User: A tryptophan on a helix marks this site on a bacterial target, E2/UBC family protein E. How does the starting minibinder meet it?

Target: MLESFLLPGSRFDAERADILILLPPGYPDTAPDMFYLLPWVRLVGKGAYPRAADIRFDFDGKTWQRWSRHEPQWRPGVDGIWTMLKRVERALEVAA

Starting binder: GEVVDVFPGERRARIRDSRLPPGDGVILIEVDPRPPVTPAEWEALVAEAREVARRLDARRAAE

Predicted complex (target, then binder):
């Protein structure tokens, strides 16, 4: 969980959120295809959750906003937690 | 400063941003327990998590 992660400026109704990443069976050969935010965020101006980010996930006594983002170019032996975090940052930047 | 909480019986690790209080900035890494994670696999995951924490510290220091 990354506390106080800075969200893209003025896109969401919060400036910061915690980020949870769960590693699937077969990691690092299998990509994590979801990440989770707390608090839940909506796009400013629309008043709506981003696409495929309106599902709750109960984990470790908290209710997380599940973001489902499939990245078809996962590279076993190259990609890992660090590059997944960069993919999370990109998803937040372009979210609609 | 990195702090990693390791829970071998639960297959969890926490990564802390050293600039934040304990319990904040922690990456909770949970590995699906379908087959048990070996001690060597667990150590590799912890080492990877620590490297991510070091990179985050370096990036925030350079912002």
């Amino acid at each position: 969980m990354l506390e106080s992660f800075l969200l893209p400026g003025s896109r969401f109704d919060a400036e910061r959120a915690d980020i949870l990443i769960l590693l699937p069976p077969g990691y690092p050969d299998t990509a994590p295809d979801m990440f989770y935010l707390l608090p839940w965020v909506r796009l400013v101006g629309k008043g709506a959750y981003p696409r495929a980010a309106d599902i709750r996930f109960d984990f470790d006594g908290k209710t997380w906003q599940r973001w489902s983002r499939h990245e078809p170019q996962w590279r076993p032996g190259v990609d890992g937690i660090w590059t997944m975090l960069k993919r999370v940052e990109r998803a937040l930047e372009v979210a609609a | 400063g990195e702090v990693v909480d390791v829970f071998p019986g639960e297959r969890r690790a926490r990564i802390r941003d050293s600039r934040l209080p304990p319990g904040d900035g922690v990456i909770l890494i949970e590995v699906d327990p379908r087959p048990p994670v070996t001690p060597a696999e667990w150590e590799a995951l912890v080492a990877e998590a620590r490297e991510v924490a070091r990179r985050l510290d370096a990036r925030r220091a350079a912002e």

Reply: Every structure and binding effect here is inferred by computation, not measured. The binder's helix rests Val52, Arg55 and Leu56 against that tryptophan, target Trp82, while its Glu48 hydrogen-bonds to target Tyr27. Its third strand makes backbone hydrogen bonds to the target, and its Arg12 and Arg59 form salt bridges with target Asp60 and Glu89, respectively. All replacements are in the binder, and each variant is compared with the template, meaning the best design so far.

User: What do p.Leu20Phe and p.Arg34Lys do?

Reply: Predicted affinity stays about level, so the template stands. Both positions lie in loops. Leu20 only grazes target Glu3, whereas phenylalanine lies against target Leu2, Glu3, Ser4 and Phe5. Lysine, like arginine, just brushes target Pro25. The extra contact brings no evident benefit in this pair.

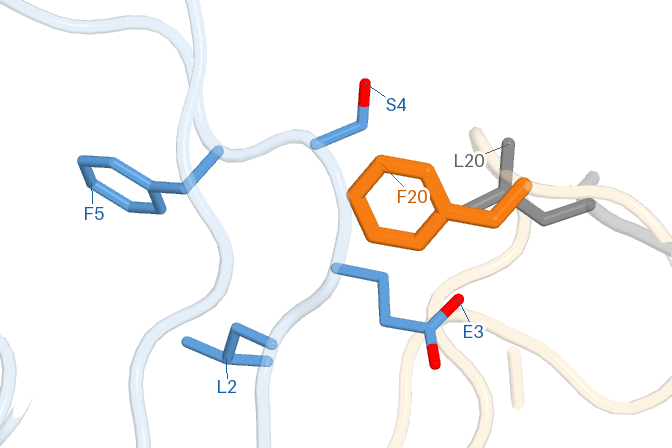
Binder p.Leu20Phe beside target Leu2, Glu3, Ser4 and Phe5, with the old side chain gray, the new one orange and target residues blue. Dashes in these pictures mark polar contacts in a single prediction; the text counts only contacts that most of the models share.

User: And p.Glu30Val with p.Pro35Ala?

Reply: This variant is predicted to strengthen binding greatly and becomes the template. On the third strand, Glu30 holds a charged side chain against target Leu22 and Phe59. Valine keeps those contacts, adds target Leu20, and bonds to the backbone of target Ile21 as well as Leu23. A nonpolar, strand-favoring residue plausibly suits this greasy patch. However, loop residue Ala35 also gains contact with target Pro25, so neither replacement can claim the credit alone. The binder shifts too, trading backbone bonds with target Met1 and Leu2 for bonds to target Asp18.

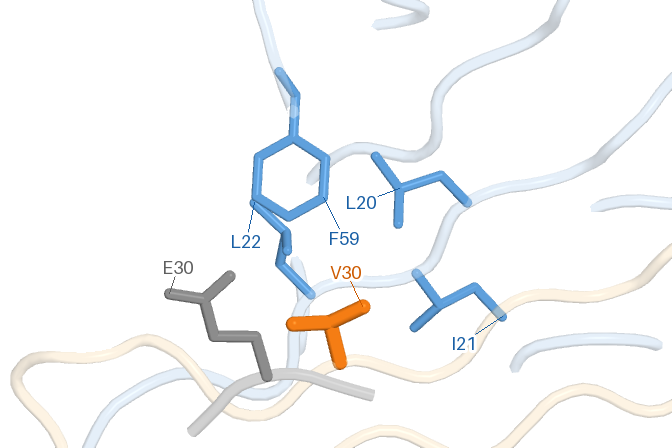
Binder p.Glu30Val with target Leu20, Ile21, Leu22 and Phe59.

User: How about p.Asp32Tyr and p.Glu63Arg?

Reply: Predicted affinity falls sharply. Loop residue Asp32 makes a backbone bond with target Leu23 and touches target Pro25; tyrosine gives up both and leans on target Leu22. At the binder's tail, arginine removes a like-charge encounter with target Glu3 but scarcely reaches target Met1. Fraying at the end of the strand pairing may outweigh that relief.

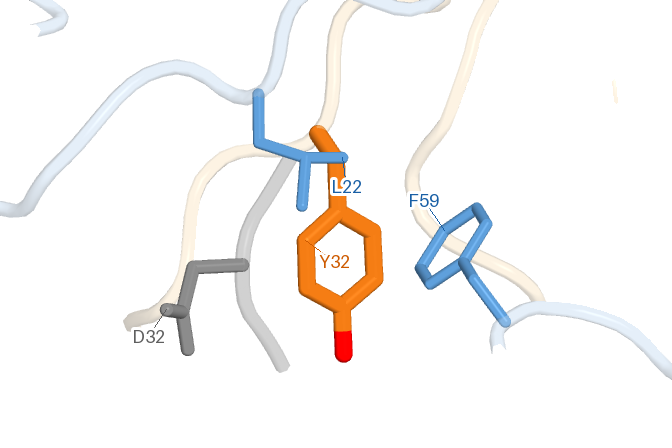
Binder p.Asp32Tyr near target Leu22 and Phe59, with the old binder overlaid on the new pose.

User: What happens with p.Arg16His and p.Leu20Ser?

Reply: The pair comes out far behind in the prediction. On the second strand, histidine loses a faint contact with target Phe5, and position 20 goes from grazing target Arg16 to grazing target Asp60. The binder sits differently, but such marginal contacts do not explain the size of the loss.

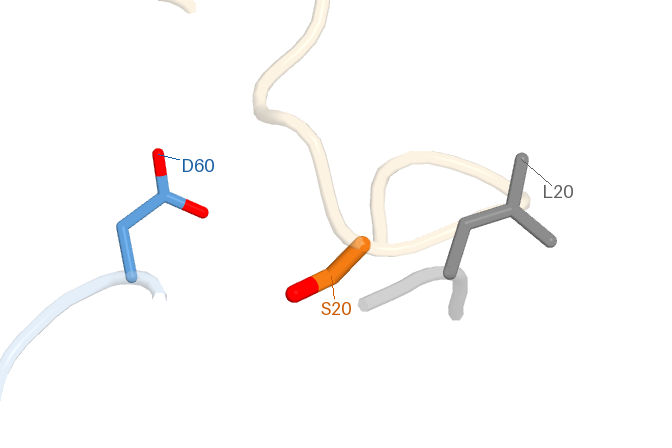
Binder p.Leu20Ser near target Asp60, with the old binder overlaid on the new pose.

User: What about p.Asp17Ile with p.Val30Asn?

Reply: They are expected to hurt badly, and no reliable bound arrangement emerges. In the template, second-strand Asp17 rests on target Phe5, and Val30 sits among target Leu20, Leu22 and Phe59. Polar asparagine may suit that patch poorly, as glutamate seems to, though the isoleucine could also contribute.

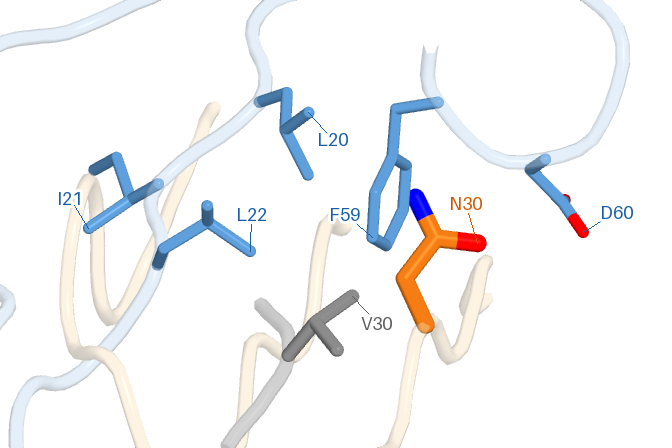
Binder p.Val30Asn, overlaid on the earlier pose, near target Leu20, Leu22 and Phe59.

User: And p.Arg12Tyr with p.Glu63Tyr?

Reply: This pair is predicted to weaken binding greatly. Second-strand Arg12 exchanges its salt bridge to target Asp60 for ring contact with target Phe59. Tyr63 has no lasting partner, and binder Leu45 loses target Leu23. The missing charge pair is a likely cause, although it is not isolated.

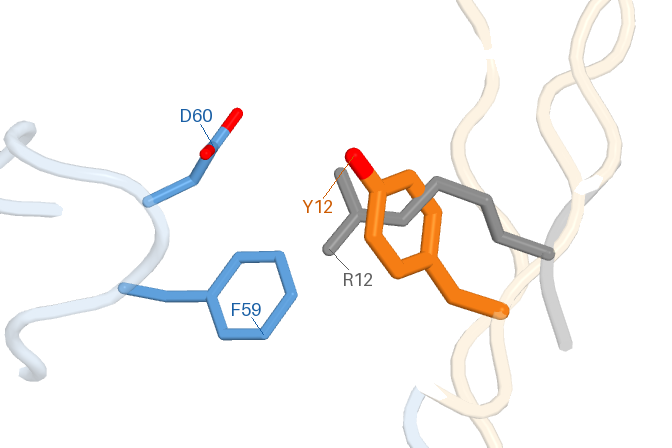
Binder p.Arg12Tyr beside target Phe59 and Asp60.

User: How do p.Leu28Asp and p.Glu63Gln fare?

Reply: Predicted affinity rises, and both enter the template. Third-strand Asp28 loses leucine's contact with target Leu20 but preserves the backbone bonds to target Ile19 and Ile21. Neutral Gln63 removes the negative charge near target Glu3 and settles against target Leu2. Elsewhere, binder Pro33 reaches target Phe59, while binder Glu10 approaches the like-charged target Asp60. The tail may supply the gain, but charge relief also occurs in the losing variants with arginine or tyrosine there.

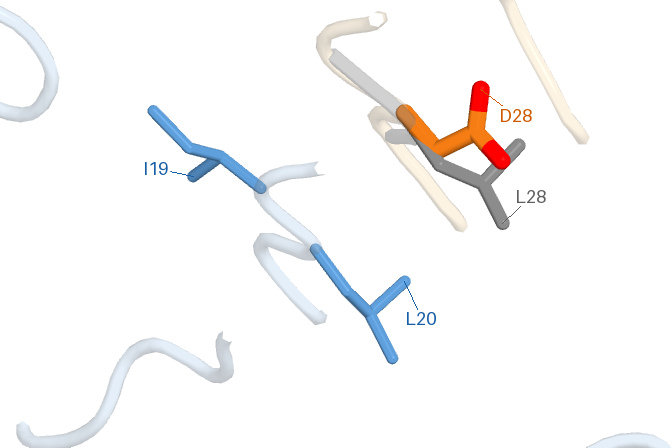
Binder p.Leu28Asp alongside target Ile19 and Leu20.

User: What follows from p.Glu2Phe and p.Leu45Ile?

Reply: The variant comes out ahead in the prediction and is the new template. First-strand position 2 still touches target Phe5, now with an aromatic ring that may match it better than a carboxylate. In the helix, Ile45 keeps target Leu23 but releases target Tyr27, against which binder Glu48 now packs. Binder Gln63 loses target Leu2. Either replacement could drive the improvement.

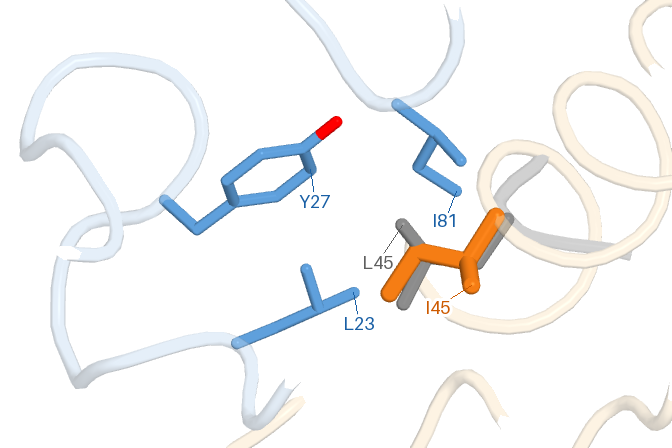
Binder p.Leu45Ile with target Leu23, Tyr27 and Ile81.

User: And p.Asp28Trp with p.Ile45Phe?

Reply: These are expected to hurt. Tryptophan retains the backbone pairing and adds target Leu20, while phenylalanine adds target Ile81. Yet binder Ile29 loses target Ile21, and binder Pro33 loses target Phe59. The larger rings may gain their contacts at the expense of the surrounding fit.

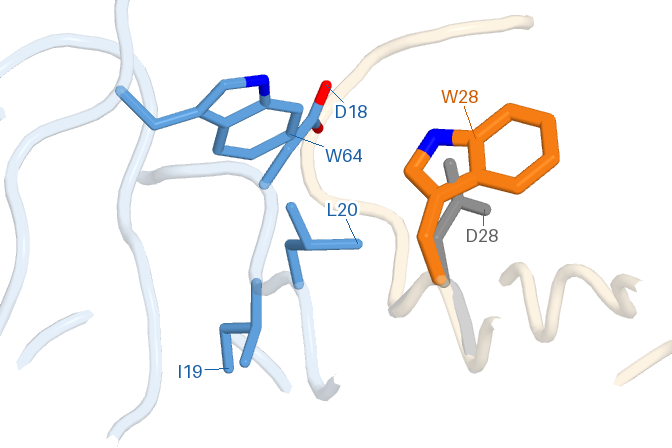
Binder p.Asp28Trp near target Asp18, Ile19, Leu20 and Trp64.

User: What do p.Phe2Tyr and p.Val31Pro change?

Reply: The prediction hardly moves, and neither is kept. Tyrosine leaves target Phe5 and only skims target Glu3, suggesting that the ring contact is not essential. On the third strand, valine brushes target Leu23, and proline remains similarly peripheral beside target Leu22 and Leu23.

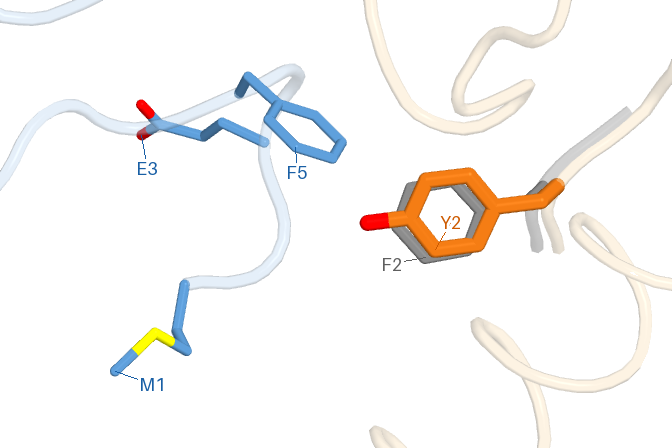
Binder p.Phe2Tyr with target Met1, Glu3 and Phe5.

User: How about p.Arg19Ala and p.Glu48Trp?

Reply: Predicted affinity falls steeply. Loop position 19 has no stable contact either way. Glu48, however, hydrogen-bonds to target Tyr27 and the backbone of target Ile81, and packs against both residues. Tryptophan keeps none of this, and the binder shifts, probably because a bulky ring cannot stand in for a hydrogen-bond-accepting carboxylate.

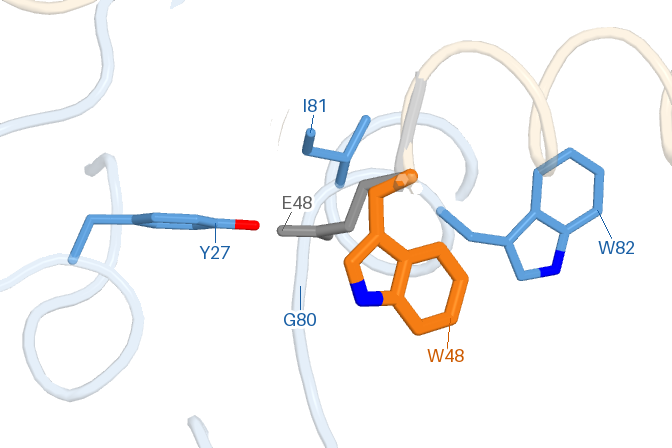
Binder p.Glu48Trp near target Tyr27, Gly80, Ile81 and Trp82.

User: And p.Asp17Glu with p.Leu56Phe?

Reply: Expected binding is about the same, leaving the template unchanged. Glu17 only grazes target Ser4 and Phe5, where aspartate rests on the latter. In the helix, Phe56 keeps target Trp82 but loses target Leu85, which binder Val52 picks up. That redistribution may compensate.

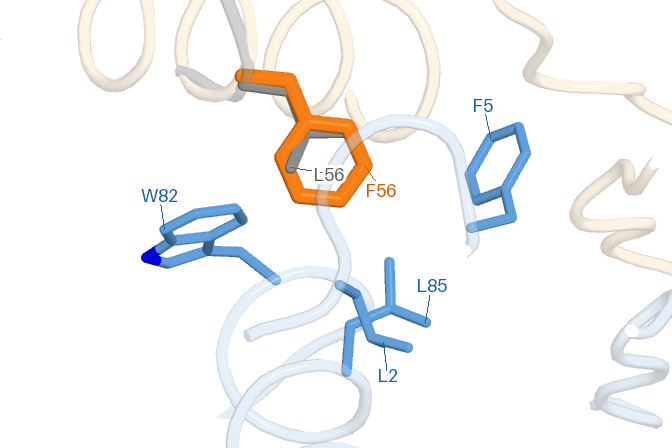
Binder p.Leu56Phe with target Leu2, Phe5, Trp82 and Leu85.

User: What happens with p.Ile29Trp and p.Ile45Phe?

Reply: Together they are predicted to weaken binding. Third-strand Trp29 retains target Ile21, Leu23 and Ile81 and extends to target Met84 and Leu85, while Phe45 stays on target Leu23. But binder Pro33 loses target Phe59, and binder Glu48 no longer packs against target Tyr27. Both variants containing Phe45 trail, which hints at crowding, though each also introduces a tryptophan.

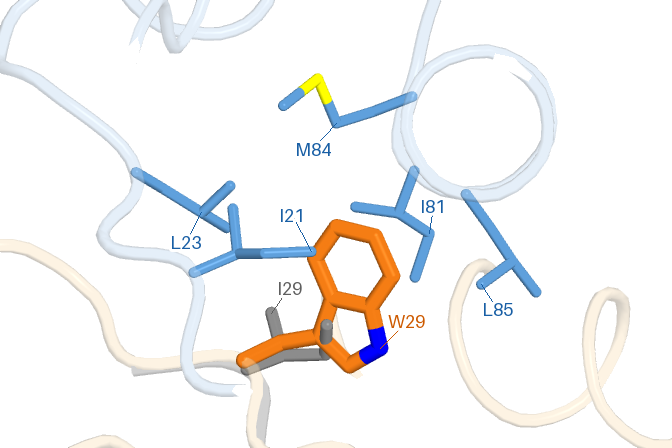
Binder p.Ile29Trp among target Ile21, Leu23, Ile81, Met84 and Leu85.

User: How do p.Val31Met and p.Glu48Pro fare?

Reply: They come out behind in the prediction. Methionine makes firmer contact with target Leu23, while binder Ile45 loses it. Pro48 still touches target Ile81 but lacks glutamate's hydrogen bonds and may strain the helix. As with tryptophan here, losing those bonds is a plausible cost.

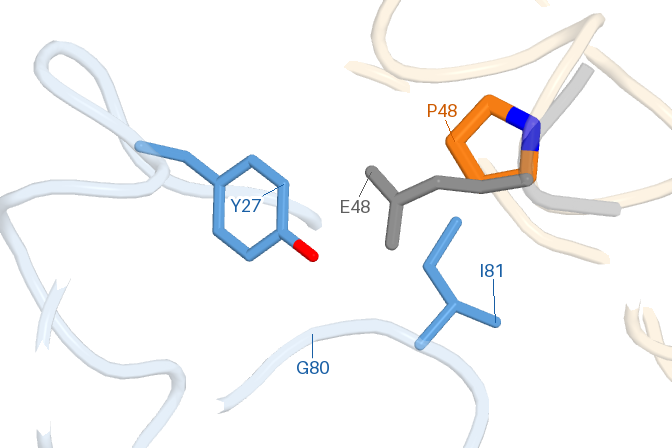
Binder p.Glu48Pro beside target Tyr27, Gly80 and Ile81.

User: What about p.Arg19Leu with p.Gly25Glu?

Reply: Predicted affinity holds roughly steady, so neither is adopted. Leu19 gains contact with target Leu2. Loop residue Glu25 keeps glycine's backbone bond to target Asp18, adds hydrogen bonds to target Ser4 and the backbone of target Phe5 and Leu6, and forms a salt bridge with target Arg16. Binder Asp24 loses its own bridge to that arginine, perhaps offsetting the gains.

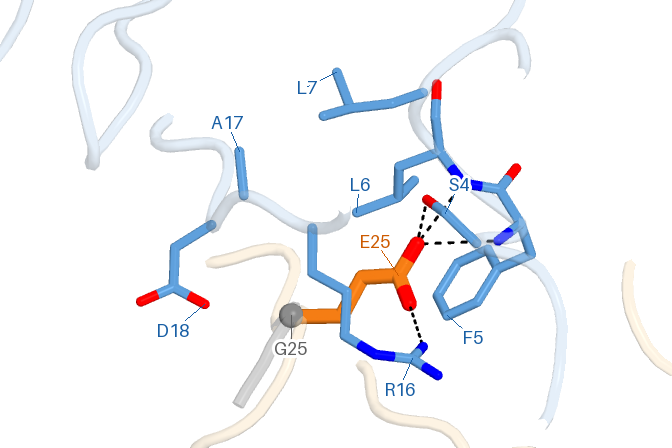
Binder p.Gly25Glu with target Ser4, Phe5, Leu6, Arg16 and Asp18.

User: And p.Arg19Glu with p.Asp24Gly?

Reply: This variant roughly ties with the template in the prediction and is not kept. Position 19 still has no lasting partner. Glycine in the loop removes the salt bridge to target Arg16, and binder Gly25 loses its bond to target Asp18. These interactions appear dispensable, possibly because water competes for them.

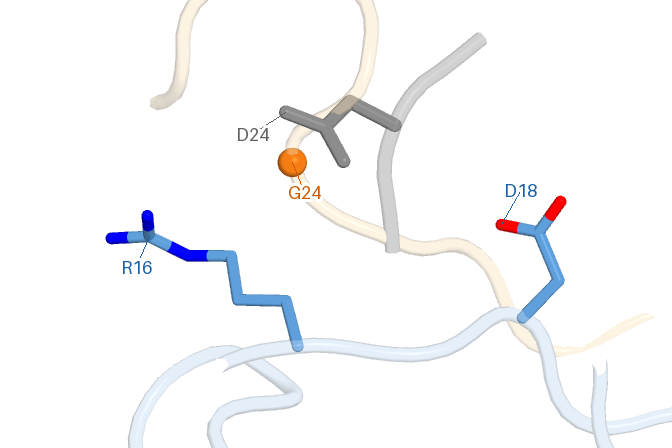
Binder p.Asp24Gly near target Arg16 and Asp18.

User: Which design ranks highest overall?

Reply: The template carrying p.Glu2Phe, p.Leu28Asp, p.Glu30Val, p.Pro35Ala, p.Leu45Ile and p.Glu63Gln leads. It comes out far ahead of the start in the prediction, with a confidently modelled interface.

Its sequence: GFVVDVFPGERRARIRDSRLPPGDGVIDIVVDPRAPVTPAEWEAIVAEAREVARRLDARRAAQ

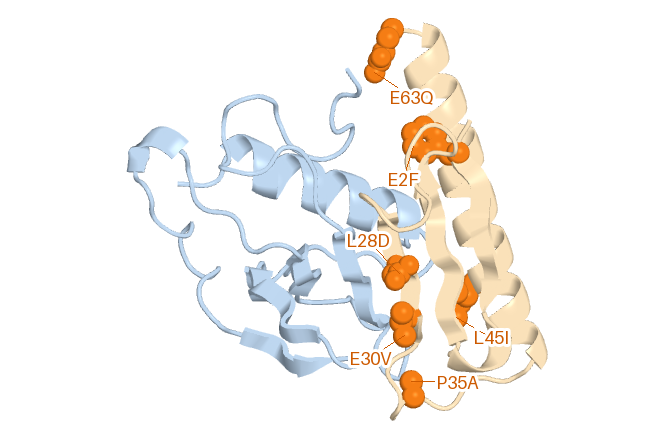
The whole final complex, with the target pale blue, the binder pale orange and side chains that differ from the start as orange spheres.

User: What does this target want from a binder?

Reply: The predictions favor a binder strand paired along target Ile19, Ile21 and Leu23, continuing through binder Asp32. It carries compact hydrophobic side chains: Val30 against target Leu20, Leu22 and Phe59, and Ile29 against target Ile21, Leu23 and Ile81. Binder position 28 can keep its backbone bonds without being hydrophobic. On the binder's helix, Ile45 covers target Leu23, while Val52, Arg55 and Leu56 gather around target Trp82.

The favored polar anchors are binder Glu48, bonding to target Tyr27 and the Ile81 backbone, and binder Arg12, pairing with target Asp60. Binder Arg59 also bridges to target Glu89, though no variant tests it.

Because the replacements come in pairs, individual preferences remain inferences. The predictions argue against polar side chains at binder position 30, removal of either anchor, and bulky aromatics at positions 28, 29, 32 and 45. Extra contacts from the binder loop spanning positions 19 to 25 bring little predicted benefit, so preserving the fit of the strand and helix takes priority.